The binder covers a surface of Darcynin made mostly of one helix and the loop that follows it. Polar side chains mark the start of that helix, alanines line its middle, and the loop offers a methionine and a valine.

Darcynin, the target: MTWTIFVTLRATPQWLQQTPQDRETIAAACLAEVMVDDRVTMRFFDAEAFSGVCSDVAVFETTDMVAYYFTMERLRNTALISAPYFEIVAIIPALENGFRLFRRAEQERAA

The starting design, an 86-residue minibinder: GFGDMTIEELRRALEEIARDDEPARRFFEFLLELLERRAGGGEPVRLKVRSPAELERVLRSAYRFARFMSPQSRERFADFIERLAR

All structures and outcomes here are a model's predictions, plausible but untested by experiment. Each round mutates the parent, meaning the best binder so far.

Problem: Ser61, on binder helix 3, rests on target Ala32 and hydrogen-bonds to the backbone of Ala32 and Met35. What does Ser61Arg do?

Solution: It is expected to hurt. The model cannot place the binder reliably, perhaps because arginine is too long to sit so near the target's backbone.

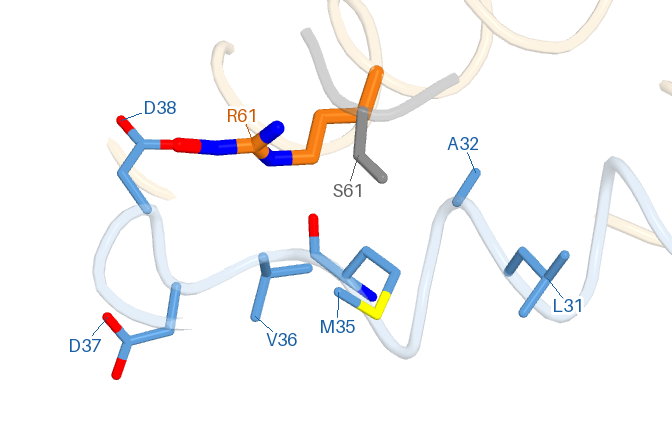
Ser61Arg, with the old side chain gray, the new one orange and target residues, including Ala32 and Met35, blue. The close-ups each come from a single predicted structure, whose polar contacts are dashed; the text goes by what most predictions agree on, which may be fewer bonds.

Problem: Phe68, in a binder loop, lies against target Glu24, Thr25 and Ala28. How does Phe68Lys fare?

Solution: The variant is inferior by the score, and its placement is uncertain. A positive charge near Glu24 apparently cannot replace the ring's broad contact.

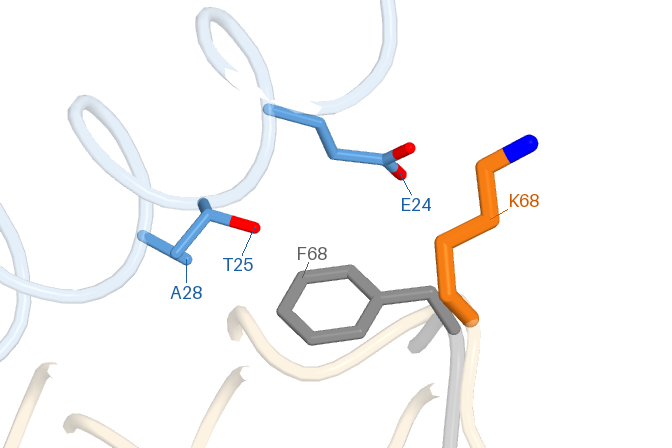
Phe68Lys beside target Glu24, Thr25 and Ala28.

Problem: Leu34, on binder helix 2, contacts target Ala29 and Cys30. What about Leu34Tyr?

Solution: The score is essentially unchanged, so the parent stays. Tyrosine leans on target Glu33 instead, seemingly an even trade.

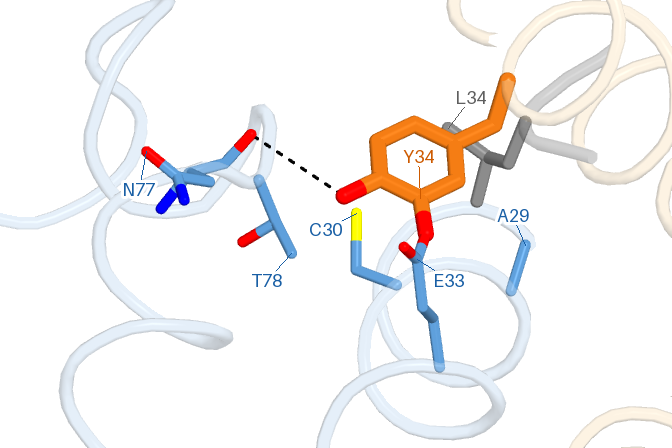
Leu34Tyr with target Ala29, Cys30 and Glu33.

Problem: Phe30, a turn earlier, covers target Thr25 and Ile26. What follows from Phe30Arg?

Solution: This design is less likely to bind, by the model. No dependable arrangement emerges, probably because a charged group suits this largely nonpolar patch poorly.

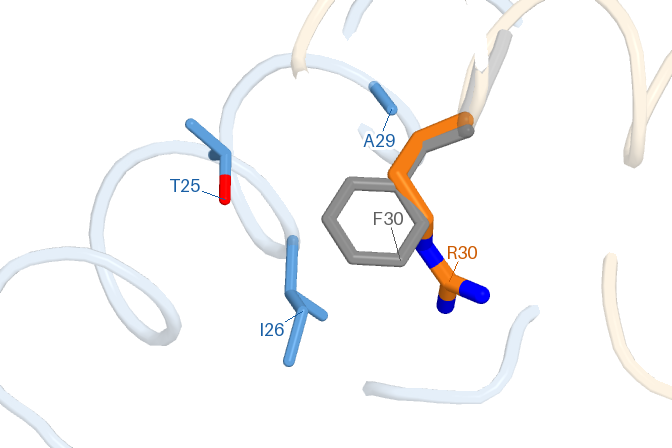
Phe30Arg, overlaid on the parent's pose, with target Thr25, Ile26 and Ala29.

Problem: Ser61 bonds to the target backbone at Ala32 and Met35. How does Ser61Met compare?

Solution: It is inferior by the score, with no clear docking position. Methionine is uncharged, so its bulk or the missing hydroxyl is the likely cause.

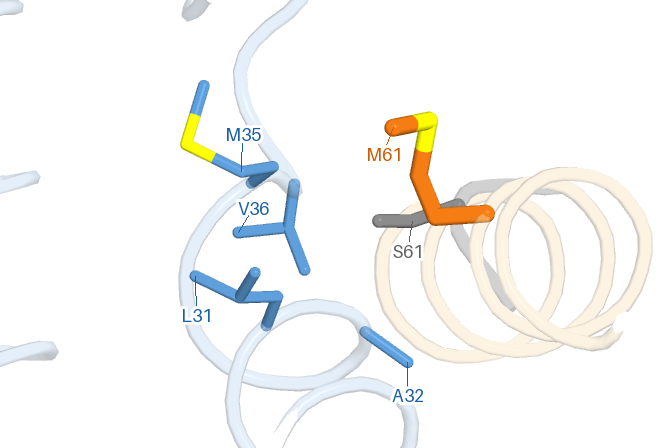
Ser61Met among target Leu31, Ala32, Met35 and Val36.

Problem: Phe68Tyr adds a hydroxyl to the ring lying on target Glu24, Thr25 and Ala28. Does that matter?

Solution: The addition is expected to hurt. The modelled complex becomes uncertain, suggesting that this site dislikes a polar tip, whether tyrosine's or lysine's.

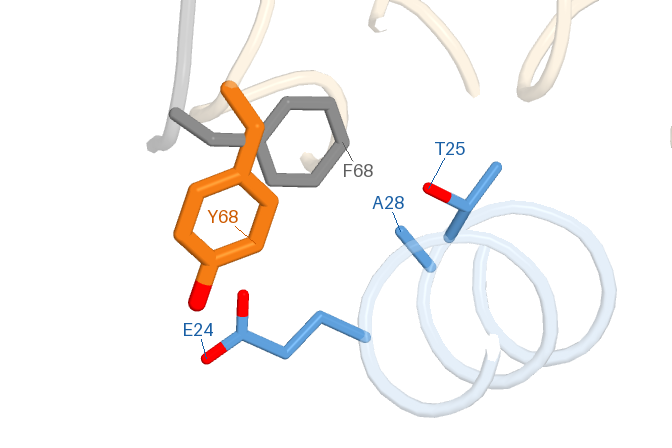
Phe68Tyr beside target Glu24, Thr25 and Ala28.

Problem: Pro23, on binder helix 2, only grazes target Thr25. What comes of Pro23Gln?

Solution: The mutation is expected to help, and it is carried forward. Glutamine rests on Thr25 and hydrogen-bonds to the backbone of target Gln21, plausibly securing the polar end of the site.

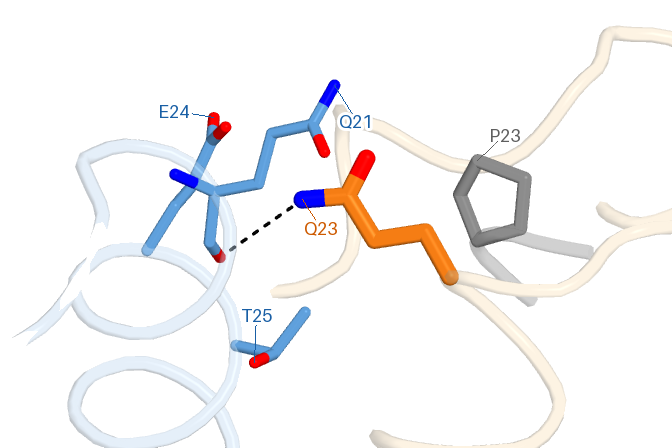
Pro23Gln with target Gln21, Glu24 and Thr25.

Problem: In this new parent, Ser61 still holds the backbone of target Ala32 and Met35. What does Ser61Met do now?

Solution: By the model, the variant is far less likely to bind. Its position is again unresolved, so the binder's Gln23 evidently cannot make up for losing serine.

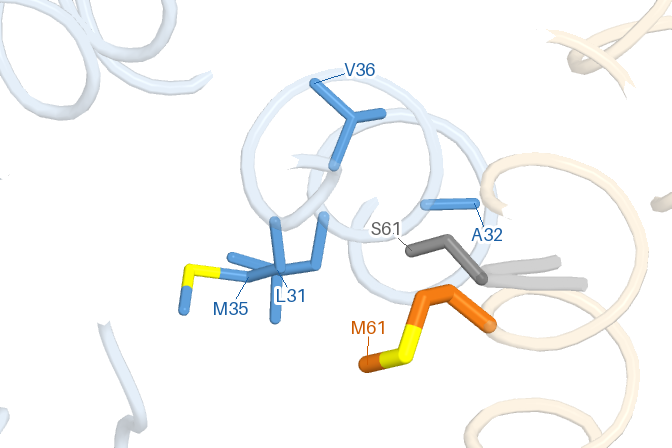
Ser61Met near target Leu31, Ala32, Met35 and Val36.

Problem: Phe27, on binder helix 2, spreads over target Thr25, Ala28 and Ala29. How does Phe27Ile perform?

Solution: It is far inferior by the score, and no trustworthy complex forms. Isoleucine is hydrophobic too, but its branched shape probably cannot cover the alanines as a flat ring does.

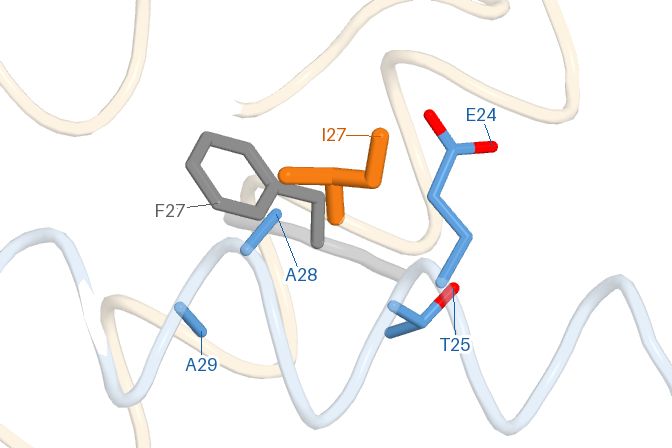
Phe27Ile with target Thr25, Ala28 and Ala29.

Problem: Leu34Gly removes the side chain that meets target Ala29 and Cys30. What is the effect?

Solution: This is expected to help greatly, and the variant becomes the parent. Glycine merely brushes target Glu33. Elsewhere, binder Gln23 trades packing against target Thr25 for a hydrogen bond to it, and binder Phe65 gains contact with target Ala32. Shedding bulk may let the whole binder settle more favorably.

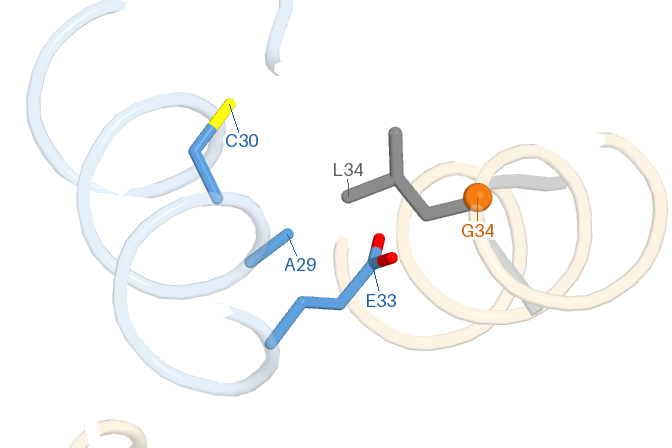
Leu34Gly near target Ala29, Cys30 and Glu33.

Problem: Phe27 now sits on target Ala28 and Ala29. What happens with Phe27Asn?

Solution: Binding becomes much less likely, by the model, which finds no convincing placement. A small polar amide is presumably a poor partner for alanine methyl groups.

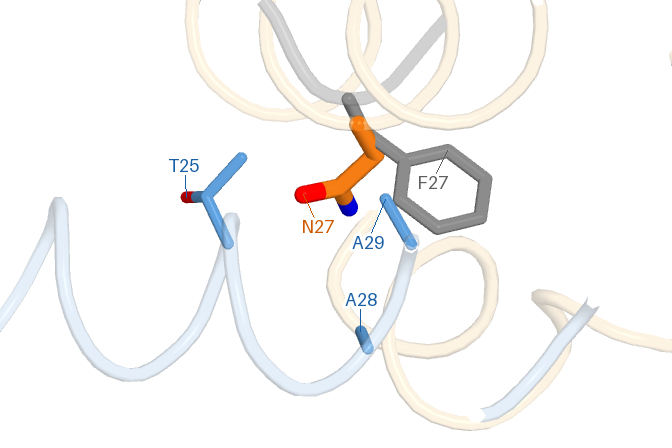
Phe27Asn, overlaid on the parent's pose, with target Thr25, Ala28 and Ala29.

Problem: Arg64, on binder helix 3, hydrogen-bonds to the backbone of target Met35. What does Arg64Trp bring?

Solution: The swap is expected to hurt. Tryptophan makes no lasting contact with the target, so the lost bond is the likely cost.

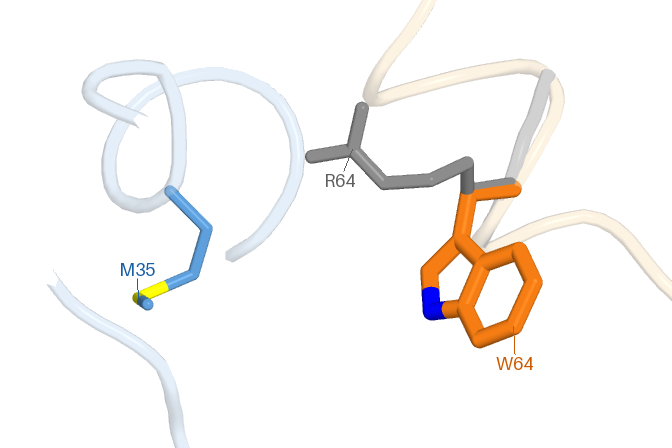
Arg64Trp beside target Met35.

Problem: The binder's Leu31, on helix 2, lightly touches target Ala29, Ala32 and Glu33. How does Leu31Gly turn out?

Solution: By the score, it is inferior. Glycine keeps only a faint contact with Ala29, and binder Phe30 loses target Thr25. The leucine may brace its neighbors or steady the helix.

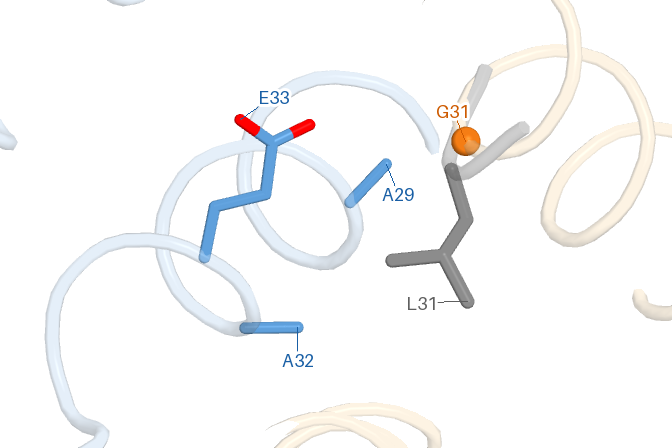
Leu31Gly with target Ala29, Ala32 and Glu33.

Problem: Binder Gln23 lies against target Gln21 and hydrogen-bonds to Glu24 and Thr25. What about Gln23Thr?

Solution: The result is less likely to bind, by the model. Threonine bonds to Gln21 and binder Phe27 picks up Thr25, but the shorter side chain seems unable to reproduce glutamine's bonds.

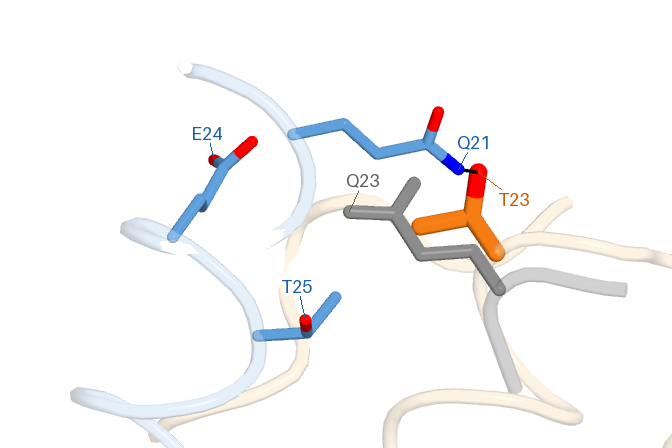
Gln23Thr with target Gln21, Glu24 and Thr25.

Problem: Binder Gly34 just skims target Glu33. Where does Gly34His lead?

Solution: It is expected to hurt badly, even though histidine contacts target Glu33 and Thr78 and hydrogen-bonds to the backbone of Ala79. Those contacts do not explain the drop. Like leucine and tyrosine, histidine may obstruct the fit that glycine allows.

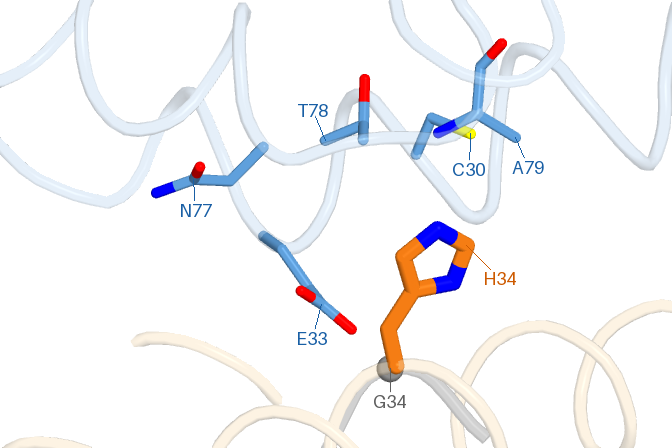
Gly34His near target Glu33, Thr78 and Ala79.

Problem: Binder Phe30 still rests on target Thr25 and Ile26. What does Phe30Leu change?

Solution: The variant is superior by the score and replaces the parent. Leucine keeps those contacts and adds target Ala29, while binder Arg26 comes to lie on Thr25. A smaller nonpolar side chain probably nests better against this helix.

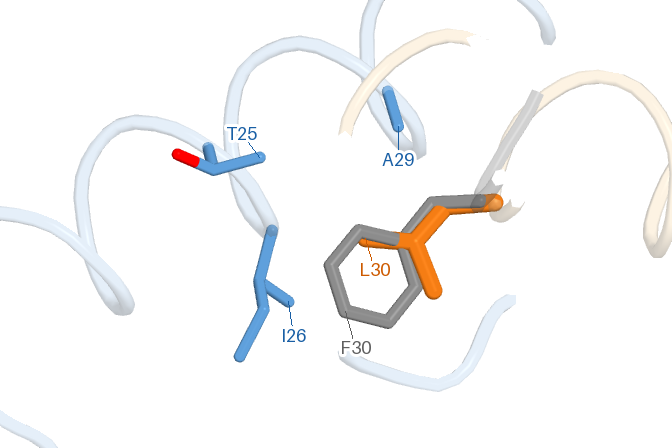
Phe30Leu with target Thr25, Ile26 and Ala29.

Problem: Ser73, on binder helix 4, has no consistent contact with the target. Does Ser73Ala make a difference?

Solution: It is about as likely to bind, by the model, and the parent is kept. Alanine does not engage the target either, which probably accounts for the tie.

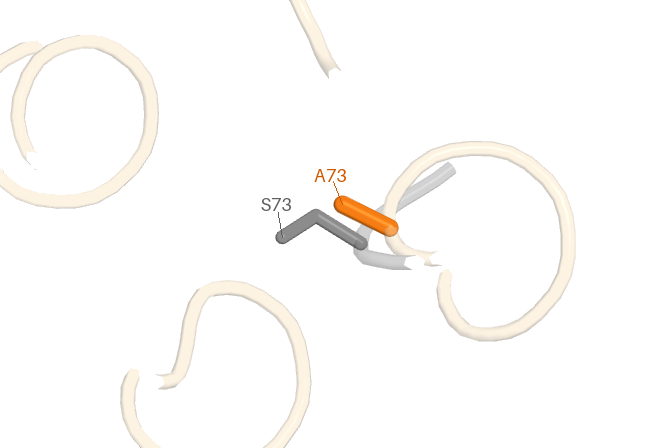
Ser73Ala, with no target residue close enough to draw.

The best design combines Pro23Gln/Phe30Leu/Leu34Gly. It is far superior to the start by the score, and its interface is predicted with confidence.

Its sequence: GFGDMTIEELRRALEEIARDDEQARRFFELLLEGLERRAGGGEPVRLKVRSPAELERVLRSAYRFARFMSPQSRERFADFIERLAR

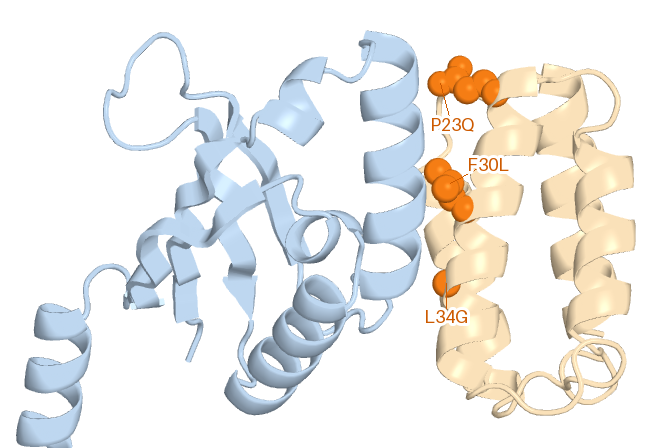
The final complex, with the target pale blue, the binder pale orange and the side chains changed by Pro23Gln/Phe30Leu/Leu34Gly as orange spheres.

Along Darcynin's helix, the predictions favor nonpolar side chains of particular shapes. Binder Phe27 covers target Ala28 and Ala29, binder Phe68 lies on target Glu24, Thr25 and Ala28, and the more compact Leu30 fits against target Thr25, Ile26 and Ala29. Binder Phe65 spans target Ala28, Leu31, Ala32 and Met35, and binder Arg57 meets target Val36, though no round tests either.

At the ends of the site, the predictions favor hydrogen bonds. Glutamine at binder position 23 reaches target Glu24 and Thr25, while the binder's small Ser61 and long Arg64 engage the backbone around target Met35. The model also prefers leucine at binder position 31, apparently for support, and glycine at 34, where larger residues make more direct contact yet score lower. The changes it disfavors are bulk at 34 or 61, a positive charge at 30, a polar tip at 68, tryptophan at 64, and loss of the ring at 27.